The target is an Lrp/AsnC family transcriptional regulator from Pseudonocardiaceae, possibly just one domain of it.

Target sequence: MSSQVVVDDIDRRLIDALTVDGRASASVLATKVGLSQTAVTRRLKRLEANGVIGGYTVRVDQRKLGFPVEALIELRFAGRTRPKSMDDAASAMGEVLAVFTVSGNYDALVWVRLRDVAHLTEIIDALRQTAGVVDTRSHVILASHVVRIPS

Starting minibinder: SLSEDMREVVELFKSSDFSLDSVDKLAEIFKKNGLLPEDFSVDRLLSLQFVFTNDPNIVYQIFEYFDEDGKERKTAIKITLNEDGSIDAAAYHN

The two are predicted to dock like this:
Amino acid sequence: MSSQVVVDDIDRRLIDALTVDGRASASVLATKVGLSQTAVTRRLKRLEANGVIGGYTVRVDQRKLGFPVEALIELRFAGRTRPKSMDDAASAMGEVLAVFTVSGNYDALVWVRLRDVAHLTEIIDALRQTAGVVDTRSHVILASHVVRIPS
Amino acid sequence: SLSEDMREVVELFKSSDFSLDSVDKLAEIFKKNGLLPEDFSVDRLLSLQFVFTNDPNIVYQIFEYFDEDGKERKTAIKITLNEDGSIDAAAYHN
Repeated sequence: MSSQVVVDDIDRRLIDALTVDGRASASVLATKVGLSQTAVTRRLKRLEANGVIGGYTVRVDQRKLGFPVEALIELRFAGRTRPKSMDDAASAMGEVLAVFTVSGNYDALVWVRLRDVAHLTEIIDALRQTAGVVDTRSHVILASHVVRIPS
Repeated sequence: SLSEDMREVVELFKSSDFSLDSVDKLAEIFKKNGLLPEDFSVDRLLSLQFVFTNDPNIVYQIFEYFDEDGKERKTAIKITLNEDGSIDAAAYHN
């Protein structure tokens, strides 16, 4: 049915090392597992090809990229249906981190990250152009505390 | 009541002793009040974010978690302190 993937102890150690440092060189990894760089590279390519390693990513500080303002925008809709065009419009906006909806209700909450307060006004104006929006209320985020749950 | 339950929530996140046990209590209270999905499980919770805004009477709590099908979900719970002292809550889901 599905291809069976064999992950040996060396593979697991490579994955653990990359979990700690995703930019670890083949040289560093080779030293850690007691193999040649060529053997490590071959193993990593196999793990990537068979999907055990699903990909690599980067954590980015959006404030340092010029987006220090974060906000939550409440939208209220007239009628019985939130337009699909609102979901499409929000998805097309790079500023939108998430769109939340209420089951059985027409209201939405849009989470955004922006350059400044003027940019917030532009986004609110754009959202108000969506059919059916009758009211907006924005909340600028001043602080947040994140509790990460260990896996 | 909802207001009494939300007062307990506010006391929990203001506590200097906030812990993983506090997260379990928050989740139980939110599920009891229909603010988290019935299939929510703390075992699948990735993070909890407390969000303070320019309105001092409003706090959001944002849960990031996996549902039973392994799909990433977010739930934002808006907690509002009203002028009469009662506390309202509303949940928004991604």

All structures and binding outcomes here are computed predictions, with no affinity measurements behind them.

## Val51Ser and Thr53Asn

Swapping both Val51Ser and Thr53Asn in the binder's first strand sharply decreases predicted affinity. In the starting design, Val51 rests against target Ile141 and Thr53 against target His139. The variant cannot be placed reliably, so its contacts are unknown. Both swaps replace a strand-favoring, beta-branched residue with a more polar one, and either could be responsible. The starting design remains the reference.

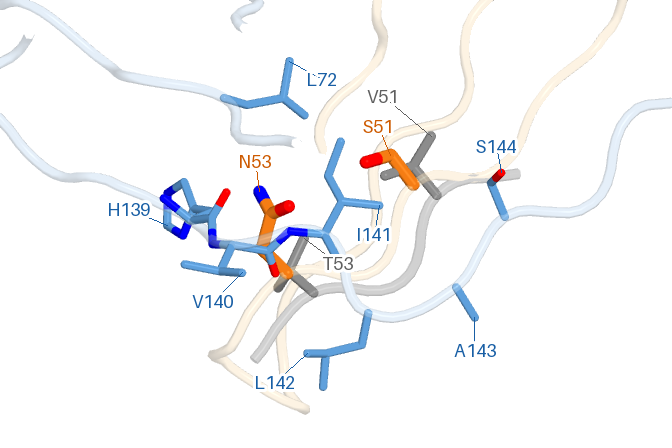
Val51Ser and Thr53Asn laid onto the reference pose near target His139 and Ile141, with old side chains gray, new ones orange and target residues blue. Only one of the repeated predictions is pictured each time, with dashes for its possible hydrogen bonds; a bond that most other predictions lack is treated as absent in the text.

## Asn54Leu and Asn94Phe

With the loop swaps Asn54Leu and Asn94Phe, predicted affinity decreases steeply. Binder Asn54 hydrogen-bonds to the backbone of target Val140 and touches Val140 and Leu142. Binder Asn94 bonds to the backbone of target Val99 and lies against Phe100. The variant has no dependable pose. Hydrophobic side chains cannot replace an amide's hydrogen bonds, which may explain the loss, and neither swap is kept.

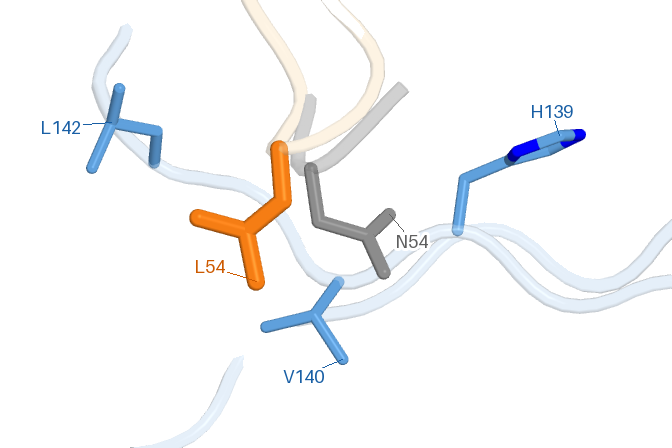
Asn54Leu beside target His139, Val140 and Leu142.

## Leu46Asp and Phe50Leu

Leu46Asp with Phe50Leu, both in the first strand, increases predicted affinity. Before and after, binder positions 46 and 50 pair through their backbones with target Ile149 and His145, respectively. The new contact lies between them, where binder Leu48 now leans on target Val147. The smaller Leu50 may let the strands settle together, but neither swap can be credited alone. This variant becomes the reference.

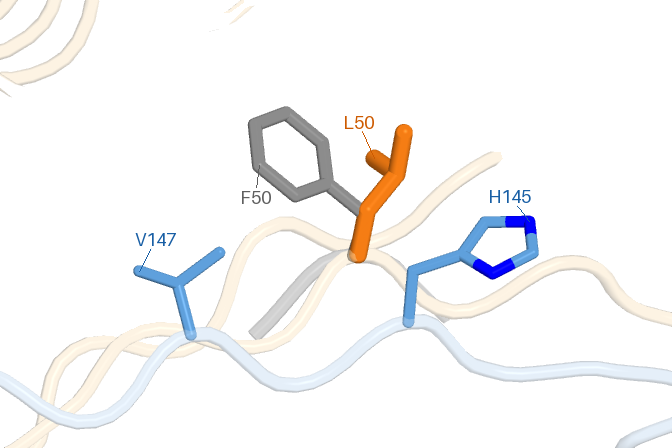
Phe50Leu with target His145 and Val147.

## Thr53Arg and His93Gln

A large decrease in predicted affinity follows Thr53Arg and His93Gln. In the reference, binder Thr53 sits against target His139, and His93, in the fourth strand, pairs with the backbone of target Thr101. No trustworthy pose emerges for the variant. A long, charged arginine may not fit where threonine does, though the glutamine could also be at fault. Both are dropped.

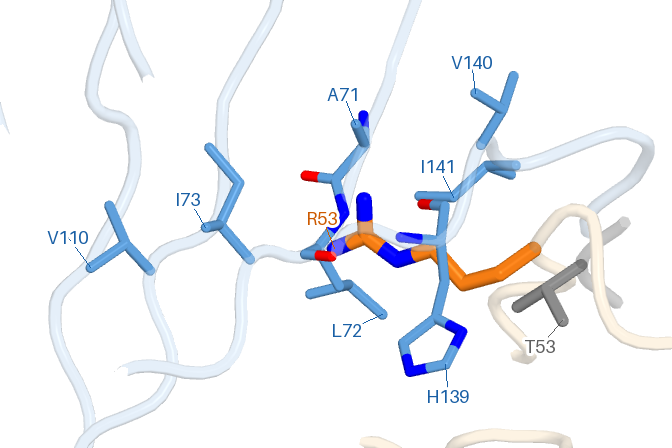
Thr53Arg laid onto the reference pose near target Leu72, His139 and Ile141.

## Leu45Tyr and Phe52Trp

Predicted affinity is about unchanged by Leu45Tyr and Phe52Trp. In the loop before the first strand, Tyr45 keeps leucine's contact with target Ile149 and adds a hydrogen bond to the backbone of target Val147. Trp52 preserves the strand pairing with target Leu142 and Ala143 and still touches Ala143, but trades His145 for Ser144.

Nearby, binder Leu20 gains contact with target Ile149 and binder Leu50 with target His145, while binder Leu48 loses target Val147. These gains and losses may cancel, and the reference stays.

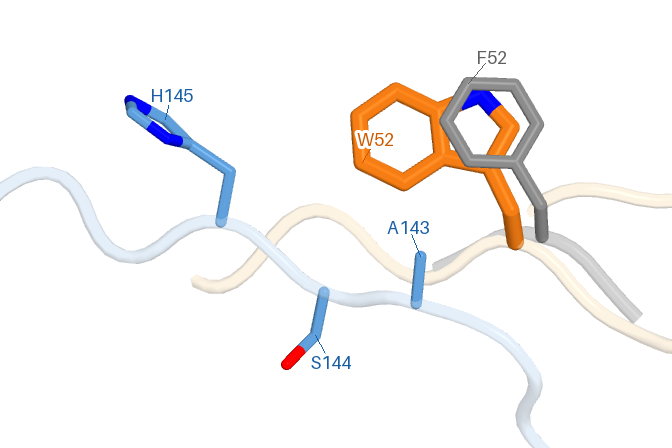
Phe52Trp alongside target Ala143, Ser144 and His145.

## Tyr60Phe

Tyr60Phe, in the binder's second strand, leaves predicted affinity essentially level. Phenylalanine covers target Leu72, Leu109 and His139 as tyrosine does, but lacks the hydrogen bond to target Glu74. The hydroxyl therefore seems to add little. The reference keeps Tyr60.

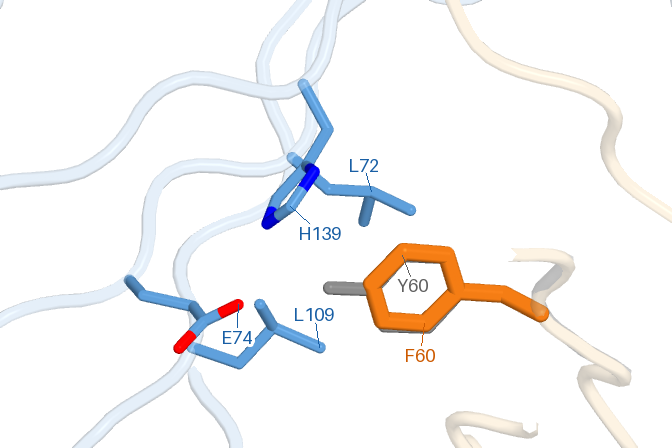
Tyr60Phe among target Leu72, Glu74, Leu109 and His139.

## Ser47Gln and Asn54Ala

Combining Ser47Gln and Asn54Ala decreases predicted affinity. In the first strand, Gln47 retains serine's contact with target Arg148, adds a hydrogen bond to it and reaches target Val146. Ala54 keeps its backbone pairing with target Val140 and still touches Leu142, but loses the side-chain hydrogen bond and packing with Val140. Binder Leu48 and Gln49 also stop packing against target Val147 and Ser144, respectively.

Losing the Asn54 amide is a plausible cause, consistent with the Asn54Leu variant, though both results involve a second swap. Neither swap is adopted.

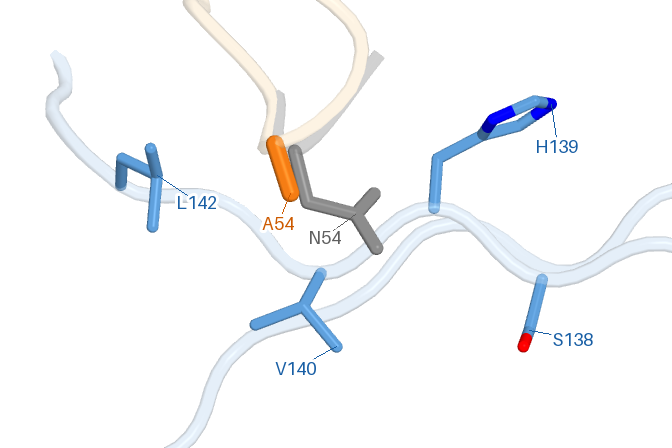
Asn54Ala next to target His139, Val140 and Leu142.

## Tyr60Ala

Tyr60Ala decreases predicted affinity heavily, and the complex is no longer modelled with confidence. A methyl group cannot span target Leu72, Leu109 and His139 as the ring does. Since phenylalanine is tolerated, the likely cause is lost packing rather than the lost bond to target Glu74. The reference stands.

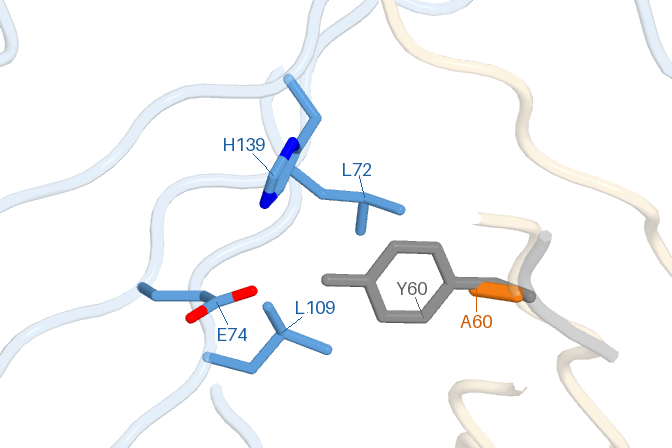
Tyr60Ala laid onto the reference pose, facing target Leu72, Glu74, Leu109 and His139.

## Tyr60Gln

For Tyr60Gln, predicted affinity decreases by a wide margin, with no reliable pose. Glutamine is longer than alanine and could in principle bond to target Glu74, but it offers target Leu72 and Leu109 a polar amide in place of a flat, hydrophobic face. Together, the swaps at this position suggest that the ring is what matters. Tyr60 stays.

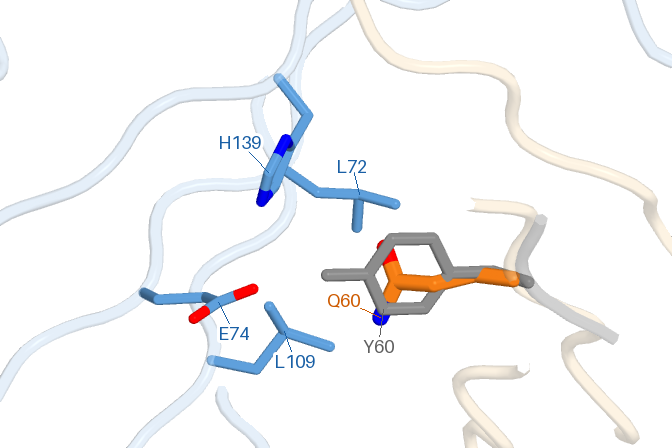
Tyr60Gln laid onto the reference pose near target Leu72, Glu74, Leu109 and His139.

## Ile62Glu

The second-strand swap Ile62Glu brings a large decrease in predicted affinity. Binder Ile62 lies against target Trp111, whereas the variant has no credible placement. Glutamate probably removes a hydrophobic contact and puts a charge where it is poorly solvated. The swap is discarded.

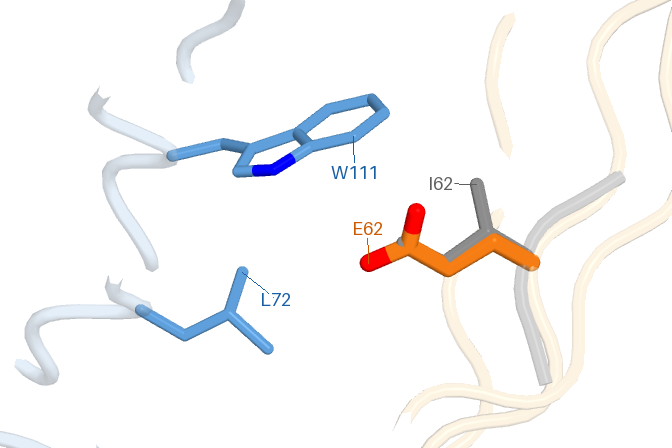
Ile62Glu laid onto the reference pose by target Leu72 and Trp111.

## Leu20Ile and Asp46Gln

Leu20Ile together with Asp46Gln makes no appreciable difference to predicted affinity. In the binder's second helix, Leu20 only grazes target Ile149, and Ile20 makes fuller contact. Gln46 pairs with the Ile149 backbone just as aspartate does. The added packing brings no evident benefit, and the reference is retained.

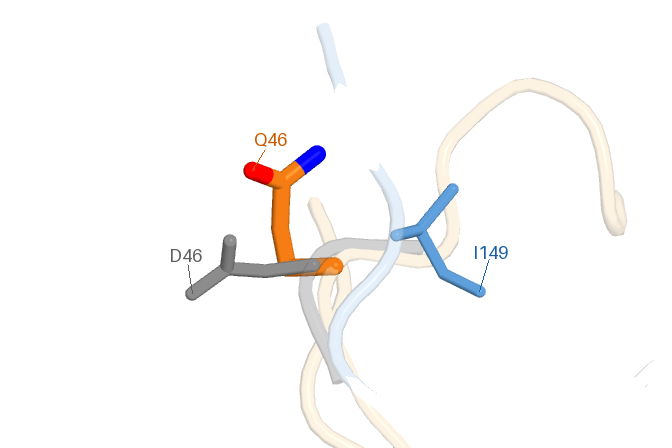
Asp46Gln beside target Ile149.

## Asp46Gln

With Asp46Gln alone, predicted affinity holds steady. The backbone hydrogen bond to target Ile149 persists, as it does with every residue tried here. The earlier gain from Leu46Asp and Phe50Leu thus appears not to need a negative charge at position 46. Asp46 remains in the reference.

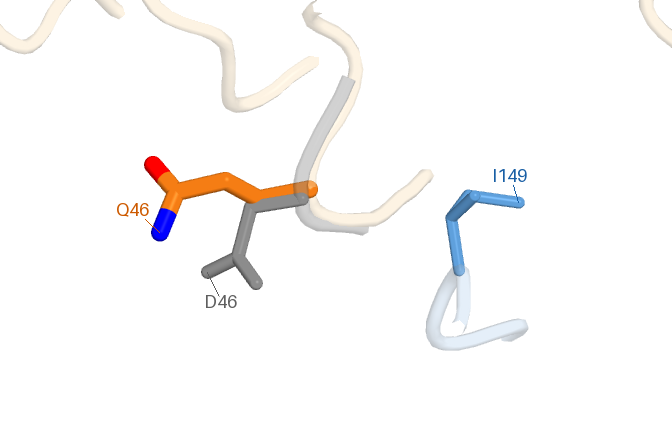
Asp46Gln as a single swap, with target Ile149.

## His93Arg

Predicted affinity decreases drastically with His93Arg, and the variant's pose is uncertain. Binder His93 pairs with target Thr101 through its backbone, which arginine could also do, so the contacts do not explain the result. Histidine may help hold the fourth strand in shape, which would also fit the loss in the variant carrying His93Gln. His93 is kept.

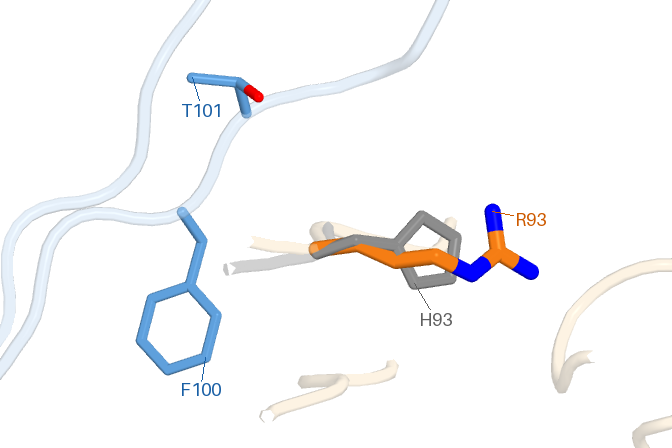
His93Arg laid onto the reference pose near target Phe100 and Thr101.

## Val51Met

Val51Met, in the first strand, increases predicted affinity. Valine reaches only target Ile141, while methionine keeps that contact and extends to target Trp111. Its long, flexible, nonpolar side chain probably fills space that valine leaves open. This also fits the loss in the variant carrying the small, polar Ser51. The swap joins the reference.

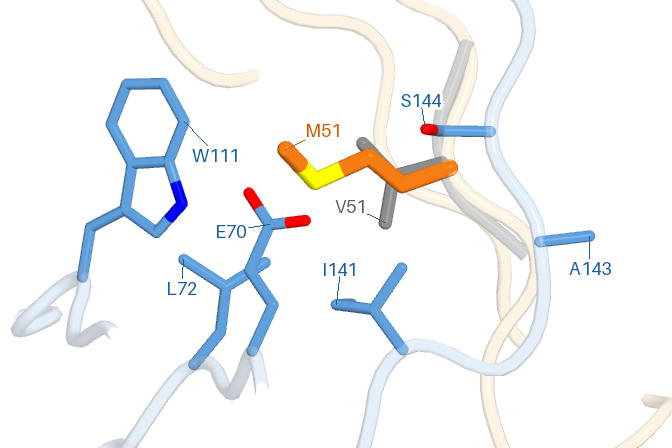
Val51Met among target Leu72, Trp111 and Ile141.

## Tyr92Phe

Tyr92Phe, in the fourth strand, barely moves predicted affinity. Phenylalanine keeps tyrosine's contacts with target Phe100, Val102, Ala108 and Leu109, giving up only Thr101. The ring seems sufficient for this largely hydrophobic patch. The reference keeps Tyr92.

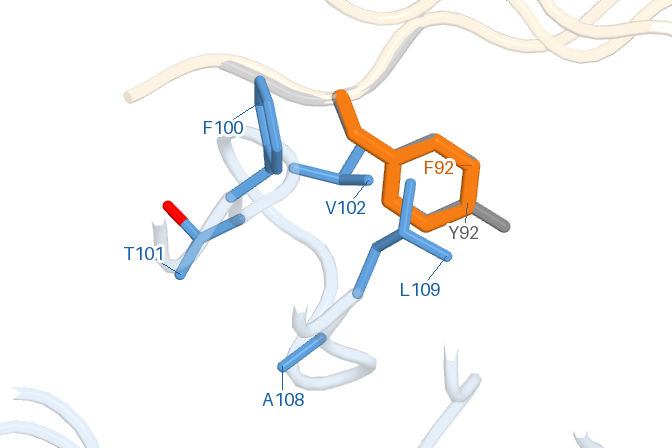
Tyr92Phe against target Phe100, Thr101, Val102, Ala108 and Leu109.

## What the target wants

The best design carries Leu46Asp, Phe50Leu and Val51Met. Its predicted affinity increases over the start, and its interface is modelled with confidence.

Final sequence: SLSEDMREVVELFKSSDFSLDSVDKLAEIFKKNGLLPEDFSVDRLDSLQLMFTNDPNIVYQIFEYFDEDGKERKTAIKITLNEDGSIDAAAYHN

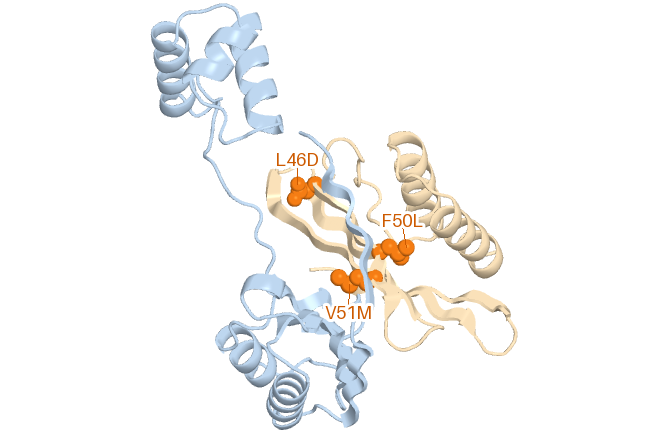
The whole final complex, with the target pale blue, the binder pale orange and side chains that differ from the start as orange spheres.

The predictions favor a binder that extends the target's strands through backbone hydrogen bonds. Binder residues 46 to 54 run along the target from Ile149 to Val140, while His93 pairs with target Thr101. Position 46 accepts aspartate or glutamine, and Leu50 is favored in combination with Asp46.

Between these edges, the models favor hydrophobic packing. Binder position 60 wants an aromatic ring over target Leu72, Leu109 and His139, and position 92 takes tyrosine or phenylalanine against the patch around target Phe100. Position 51 does best with methionine reaching target Ile141 and Trp111, with binder Ile62 also covering Trp111. Binder Lys78 forms a salt bridge with target Glu74, although its importance is untested.

The predictions argue against alanine or glutamine at binder position 60, glutamate at 62 and arginine at 93. Thr53, Asn54 and Asn94 are also best retained, though the evidence comes only from paired swaps. Extra contacts near target Val146 to Ile149 do not reliably increase predicted affinity.